Q: What surface does this minibinder cover on its target, a tetratricopeptide repeat protein from Streptomyces? Here are the sequences.

Target: MSNLAGAYLAMGDLGQAIPLYERTLADSERVLGADHPDTLLSRNNLAGAYAQAGRIDDAITLLEQLVTDFERVLGPEHPHTLSARHNLALWREKAGDTAVHQPTD

Starting binder: MSERAEEIFRELLRDGREFEARGPEAGDEFEEYVRRRLREIERIEDEEDRRRLLRALAAVEADLAPVYGPERLKELFRAVLEAL

Predicted complex (target, then binder):
């Protein structure tokens, strides 16, 4: 399902995938602006990398901020906003399905 | 970032989304796209701009690994990272 860091996993170093996404997000914020849809997509990819690394709570937290930013910037009915809300629901289900405690439901 | 480098950066992110939307049938075209962009980025004179563009290209490859399978992208991904 979530294989966003798959190439690094194939090379045996997921730890290098996260800094790659973090640096690209910073560049996108400078080049496109924090509110640009492609910058918000870069955050979504970083959230996926966190989830792949087993940092599910961090991934959900980042995706919650992403949904808020999409709603503010693009509106609640924009396709990117709807997609982000859908992904958040999926990640929350996965966190609940693993029976890991989650303080925000 | 120079005006040319910013144009390439915007194109990389846009084109990555377009390849994702086309789905798994576009894998050969995506691999050729990456090779073309790598050659283009290598001609960018400013070292910092080149590094930013290479990171963006690598991120687009990582985004598309689930679509095409990470094994077919592995050597191109490594080539982009080695250029950093």
């Amino acid at each position: 399902m979530s294989n966003l860091a798959g190439a690094y996993l194939a090379m045996g170093d997921l730890g290098q995938a996260i800094p790659l996404y973090e640096r690209t997000l910073a560049d996108s914020e400078r080049v496109l602006g924090a509110d640009h849809p492609d910058t918000l997509l870069s955050r979504n990819n970083l959230a996926g990398a966190y989830a792949q690394a087993g940092r599910i709570d961090d991934a959900i937290t980042l995706l919650e901020q992403l949904v808020t930013d999409f709603e503010r910037v693009l509106g609640p009915e924009h396709p990117h906003t709807l997609s982000a809300r859908h992904n958040l629901a999926l990640w929350r289900e996965k966190a609940g399905d693993t029976a890991v405690h989650q303080p925000t439901d | 970032m120079s005006e040319r480098a910013e144009e390439i950066f915007r194109e990389l992110l846009r084109d990555g989304r377009e390849f994702e939307a086309r789905g798994p049938e576009a894998g050969d075209e995506f691999e050729e796209y990456v090779r073309r962009r790598l050659r283009e980025i290598e001609r960018i004179e400013d070292e910092e701009d080149r590094r930013r563009l290479l990171r963006a290209l690598a991120a687009v490859e990582a985004d598309l690994a689930p679509v095409y399978g990470p094994e077919r992208l592995k050597e191109l991904f490594r080539a982009v990272l080695e250029a950093l």

A: It covers a helical surface with both hydrophobic and charged patches. Binder helix 1 lies over target V31 and L32 and reaches target D38. Helix 3 crosses target L20, Y21 and D27, while helix 4 meets target Y8, M11 and L20. The structures and outcomes here are all computed, with no measured affinity behind them.

Q: With the starting binder as the current lead, what does the swap M1I do?

A: It ranks worse. The binder's first residue, in a loop, rests against target V31. With the shorter, branched isoleucine, the binder has no reliable predicted placement, so contacts cannot explain the loss.

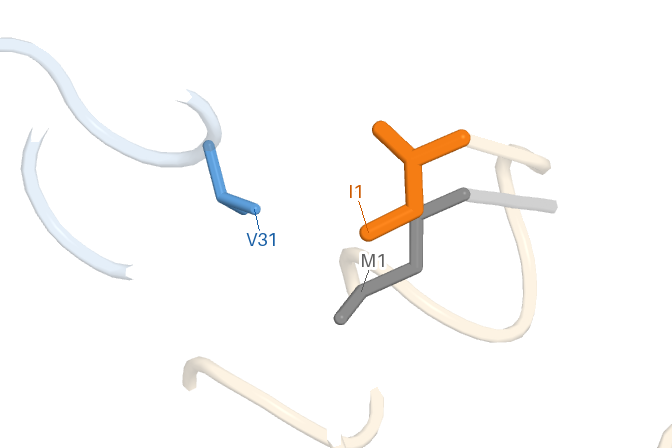
M1I is shown beside target V31, with the old side chain gray, the new one orange and target residues blue. The close-ups each come from a single predicted structure, whose polar contacts are dashed; some don't hold up in repeat predictions, and the text doesn't count them.

Q: How does R10M/F77A fare?

A: This variant scores below the current lead. Binder R10 in helix 1 lies against target L32, and F77 in helix 4 sits among target Y8, M11 and L20. Losing that ring plausibly leaves hydrophobic surface uncovered, but the new pose is uncertain and either swap could be responsible.

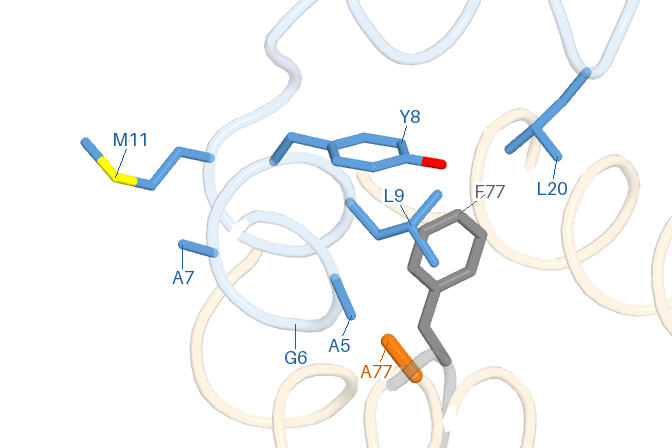
F77A is shown with target residues including Y8, M11 and L20.

Q: What about R52W?

A: Predicted affinity falls. Binder R52 in helix 3 forms a salt bridge with target D27, though it also lies near the positive target R30. Tryptophan adds bulk and removes the charge, and the binder no longer docks convincingly. The salt bridge may be worth more than relief from the repulsion.

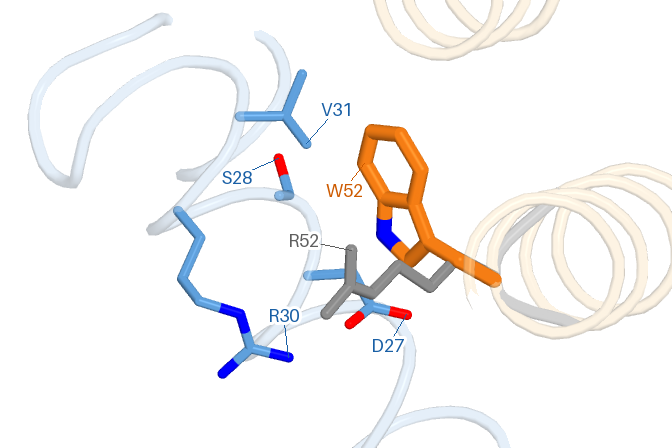
R52W is laid onto the earlier pose beside target D27, S28, R30 and V31.

Q: And F77Y?

A: It ranks better and becomes the current lead. Phenylalanine contacts target Y8, M11 and L20, whereas tyrosine keeps only M11. Its hydroxyl may suit a partly exposed site, but the contacts alone do not account for the gain.

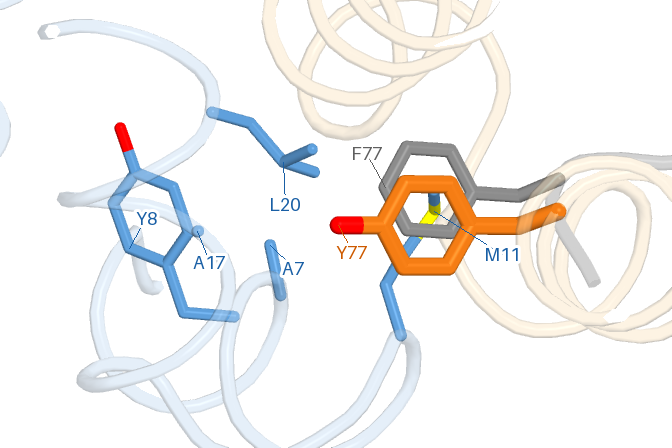
F77Y is shown among target A7, Y8, M11, A17 and L20.

Q: What comes of A59V/L84I?

A: A large predicted gain, and both swaps carry forward. In helix 3, binder A59 touches target Y21 and T24, while valine meets target L20 and Y21. Its extra methyl groups may fill that hydrophobic patch more snugly. Binder residue 84, at the chain's end, only grazes target L20 either way. Valine is thus the likelier cause, though neither swap is tested alone.

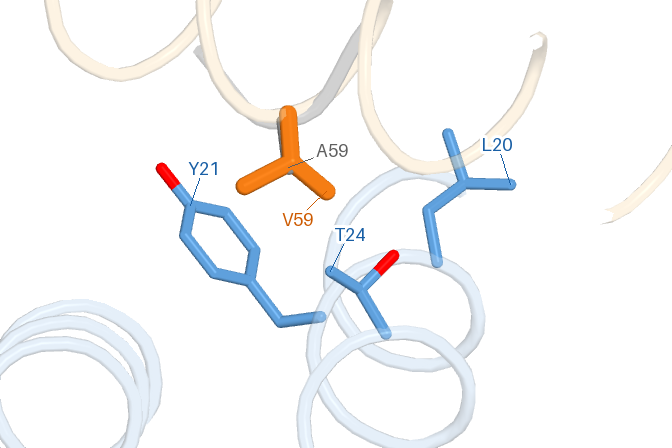
A59V is shown with target L20, Y21 and T24.

Q: How does R51E/D63N compare?

A: It scores about level, so the current lead stays. Both positions lie in helix 3, where binder residue 51 has no lasting target contact with either charge. Binder D63 hydrogen-bonds to target Y21 and N45. Asparagine still touches both but bonds only to Y21, suggesting that the negative charge is not essential.

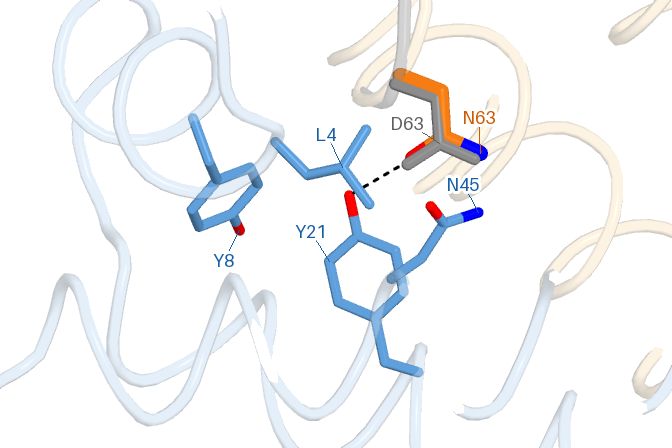
D63N is shown with target L4, Y8, Y21 and N45.

Q: What happens with L38K/Y77F?

A: The variant ranks worse. Binder residue 38 in helix 2 makes no steady target contact before or after. The pose shifts, and where tyrosine leans on target M11, phenylalanine merely brushes target A7. That fits the earlier preference for tyrosine, although lysine could also disturb the binder's own packing.

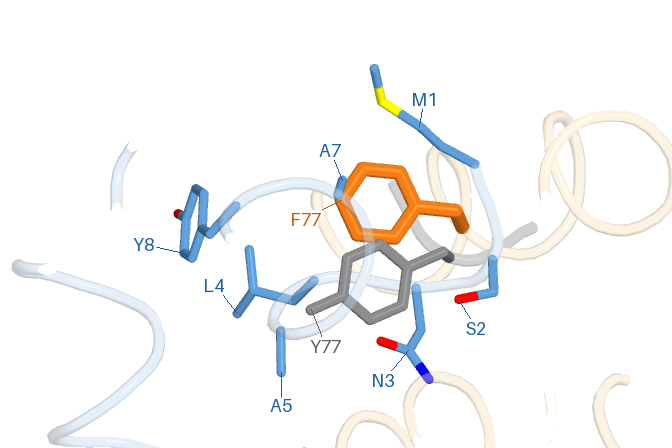
Y77F is shown with the old binder laid onto the new pose, near target residues including L4, A7 and Y8.

Q: And A21E/A62L?

A: Predicted affinity rises, making this the current lead. Binder A62 in helix 3 reaches only target Y21, while leucine spans target M11, A17 and Y21. Binder L73 also gains contact with target M11. Position 21 in binder helix 1 has no steady contact in either form, so fuller hydrophobic packing by leucine is the likely, though unisolated, explanation.

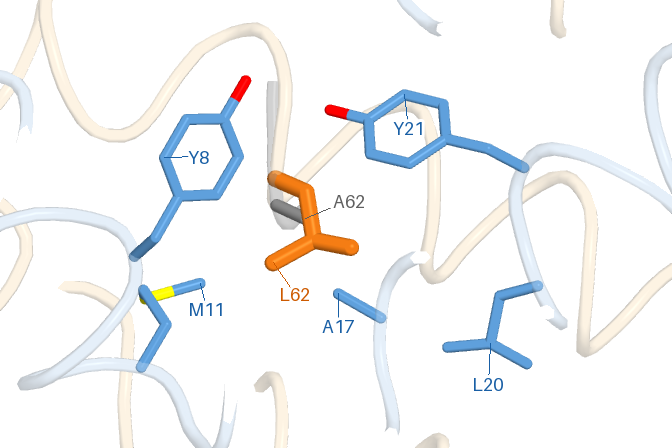
A62L is shown among target Y8, M11, A17, L20 and Y21.

Q: What does R4K/E61Q do?

A: The ranking hardly moves, and neither swap is kept. Binder residue 4 in helix 1 stays off the interface, and residue 61 in helix 3 skims target M11 with or without its charge. Binder M1 picks up a contact with target V31, to no evident benefit.

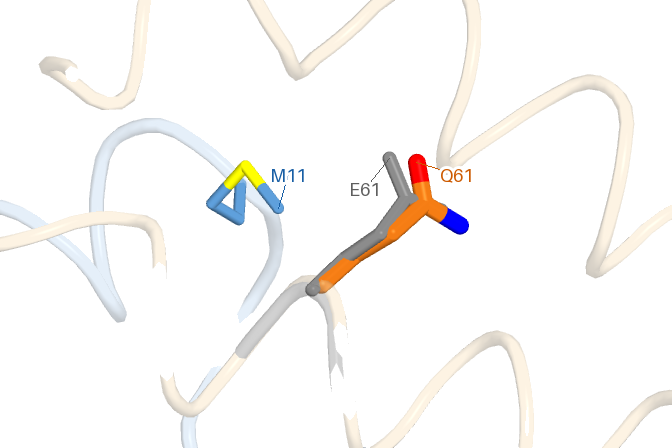
E61Q is shown near target M11.

Q: And E42L/E61Q?

A: Predicted affinity holds roughly steady, leaving the current lead in place. Glutamine again just skims target M11. Binder residue 42 in helix 2 does not engage the target, so the added leucine brings no new packing across the interface.

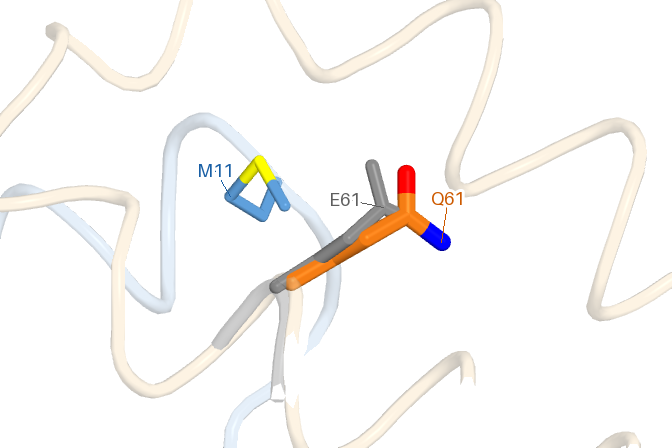
The E61Q swap appears beside target M11.

Q: How does R55S/A58M turn out?

A: It scores far below the current lead. In helix 3, binder R55 lies along target L20 and R23, despite sharing the latter's charge. Serine trades that packing for a hydrogen bond to target R23. Binder A58 hardly reaches target L20, whereas methionine presses on target M11 and L20.

Elsewhere, binder Y77 gains target A7, but binder A65 loses target M11 and binder P66 loses target L4 and A7. The pair may tilt helix 3, making local contacts at the expense of those farther along.

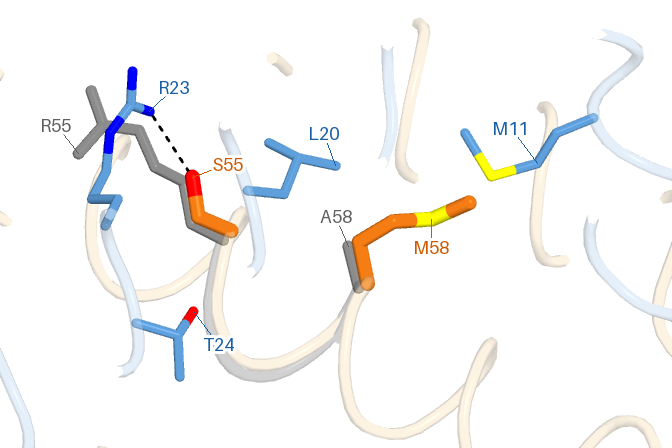
R55S/A58M is shown with target M11, L20, R23 and T24.

Q: What about R52K/P70G?

A: That is a predicted loss. Lysine still touches target D27 and remains near target R30, but the salt bridge goes, and binder R55 forms one with target D27 instead. Binder P70 in helix 4 covers target A7, A10 and M11, contacts that glycine gives up. Glycine may also loosen the helix, and either swap could contribute.

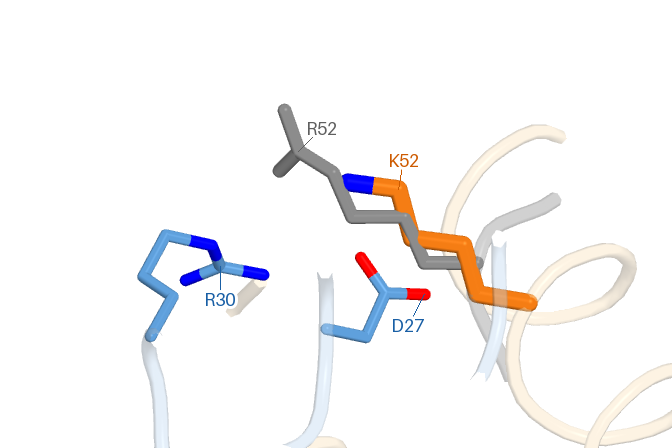
R52K is shown with target D27 and R30.

Q: Where does E6Y/L81F land?

A: It ranks far worse. Binder E6 in helix 1 touches target V31, and binder L81 in helix 4 touches target L20. Aromatic rings may be too bulky at one or both sites, but the variant has no trustworthy pose to check this against.

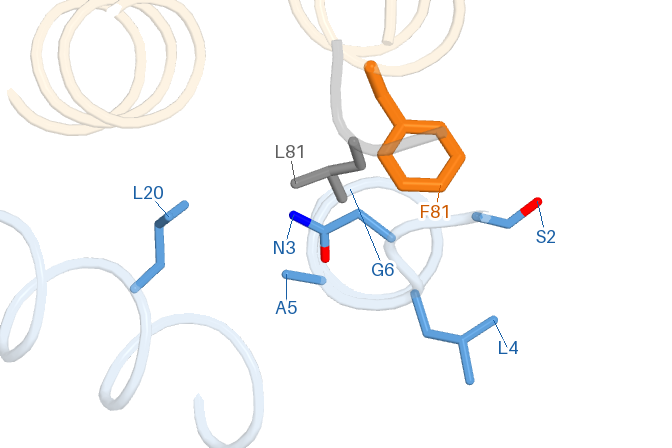
L81F is shown with target residues including N3, L4 and L20.

Q: What does R4K do alone?

A: It scores about the same and is not kept. Both side chains are positive and neither holds a target contact, which fits the unchanged prediction.

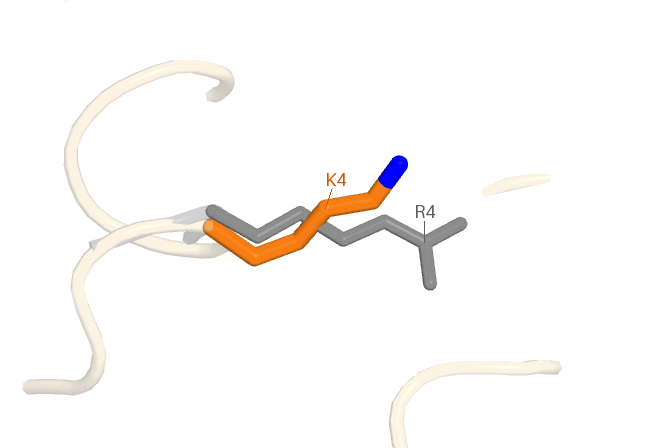
R4K is shown with no target residue close enough to draw.

Q: And F9M/R52Y?

A: Predicted affinity falls sharply. Binder F9 in helix 1 spreads its ring over target T24, D27, S28 and V31, while binder R52 pairs with target D27. The variant gives up that ring and that charge together, and its placement becomes unreliable. Two neighboring anchors may be weakened, though their shares cannot be separated.

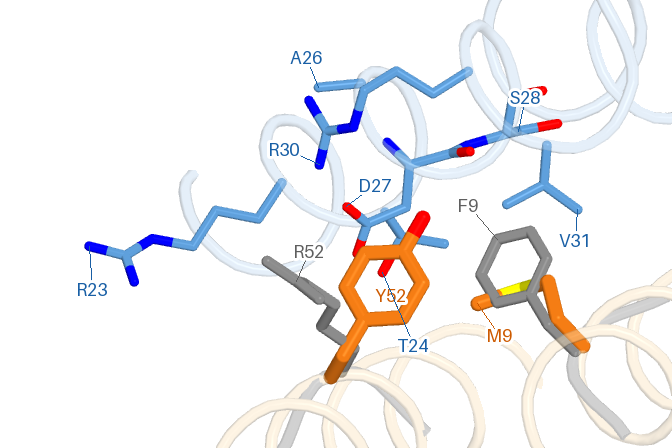
F9M/R52Y is laid onto the earlier pose near target residues including T24, D27, R30 and V31.

Q: How does E61M/E71L fare?

A: It roughly ties with the current lead, which stays. Binder residue 61 still only grazes target M11, as residue 71 in helix 4 does target A10. Binder K74 gains contact with target A10. The swapped positions seem too peripheral for hydrophobic side chains to bury much surface.

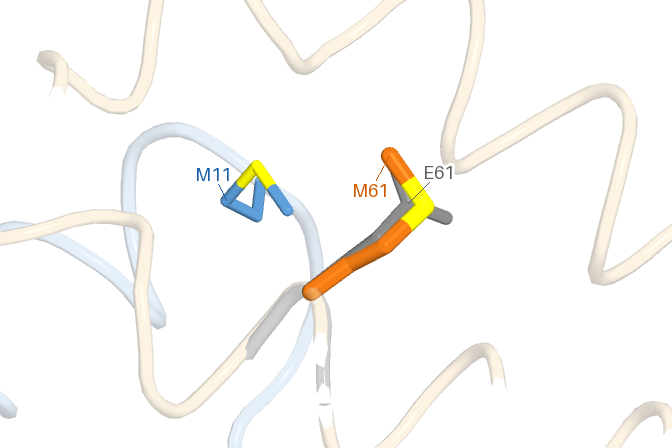
E61M is shown near target M11.

Q: What follows from F9K/R17K?

A: A large predicted loss. The first swap puts a flexible, charged chain where the ring covers target T24, D27, S28 and V31. Binder R17 in helix 1 makes a salt bridge with target D38 and rests on target L41, and lysine may not match its reach. No dependable pose emerges, so neither swap can be singled out.

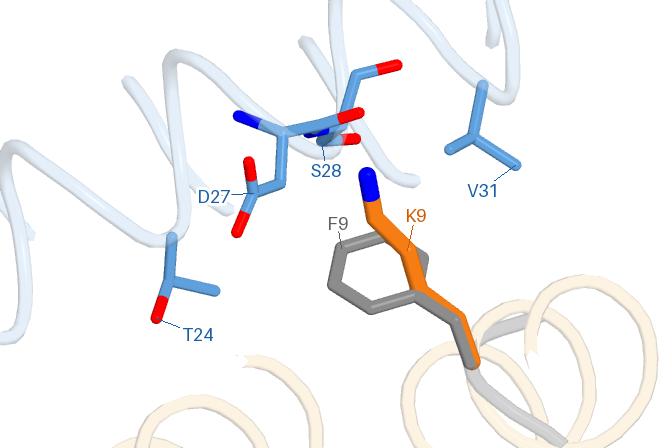
F9K is laid onto the earlier pose beside target T24, D27, S28 and V31.

Q: What about E61Q by itself?

A: The ranking is essentially unchanged, and the swap is dropped. The faint contact with target M11 fades here, suggesting that it contributes little.

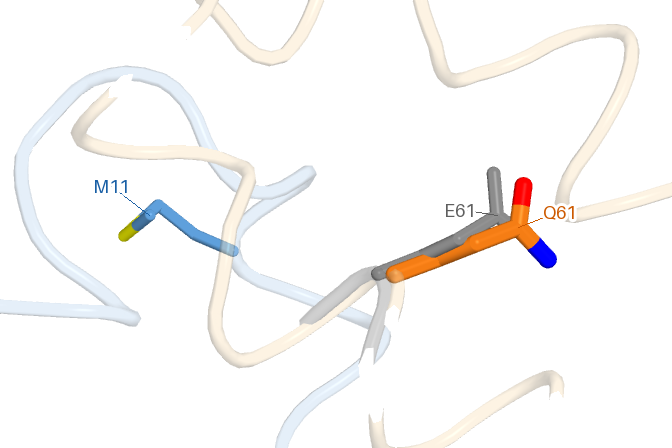
E61Q is shown alongside target M11.

Q: And E42L by itself?

A: It scores on a par with the current lead and is not adopted. Neither glutamate nor leucine holds a target contact from helix 2, which probably explains the indifference.

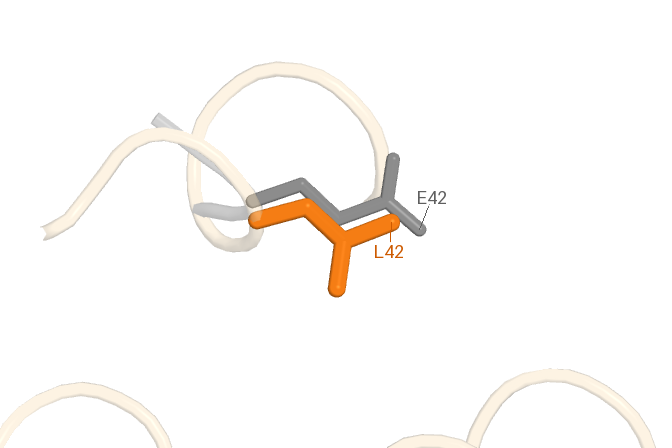
E42L is shown with no target residue near enough to draw.

Q: Which design ranks best overall?

A: The one carrying A21E/A59V/A62L/F77Y/L84I, which scores far above the start and has a confidently predicted interface.

Final binder: MSERAEEIFRELLRDGREFEERGPEAGDEFEEYVRRRLREIERIEDEEDRRRLLRALAVVELDLAPVYGPERLKELYRAVLEAI

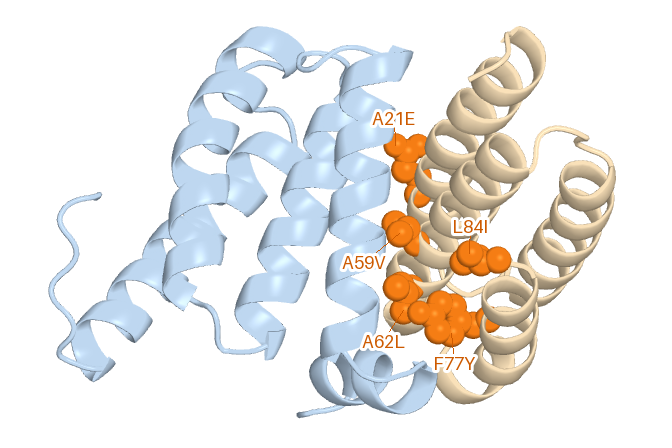
The whole final complex is shown with the target pale blue, the binder pale orange and side chains that differ from the start as orange spheres.

Q: What does this target want from a binder?

A: The predictions favor medium-sized hydrophobic side chains against target M11, A17, L20 and Y21, supplied by binder V59 and L62, although each arrives with a companion swap. They also prefer tyrosine to phenylalanine at binder position 77. Binder P66 and P70 extend the coverage around target A7, and at binder position 63 either aspartate or asparagine appears able to serve as the hydrogen-bond partner for target Y21.

Toward the other end, they favor keeping the ring of binder F9 beside target V31, and the arginines at binder positions 52 and 17 opposite target D27 and D38. Of these three, only position 52 is tested alone.

They disfavor isoleucine at binder position 1 and aromatic rings at 52. Paired swaps also caution against trimming binder R55 or P70 and enlarging E6, A58 or L81. The swaps at binder positions 4, 42, 51, 61 and 71, off the interface or at its rim, offer little predicted benefit.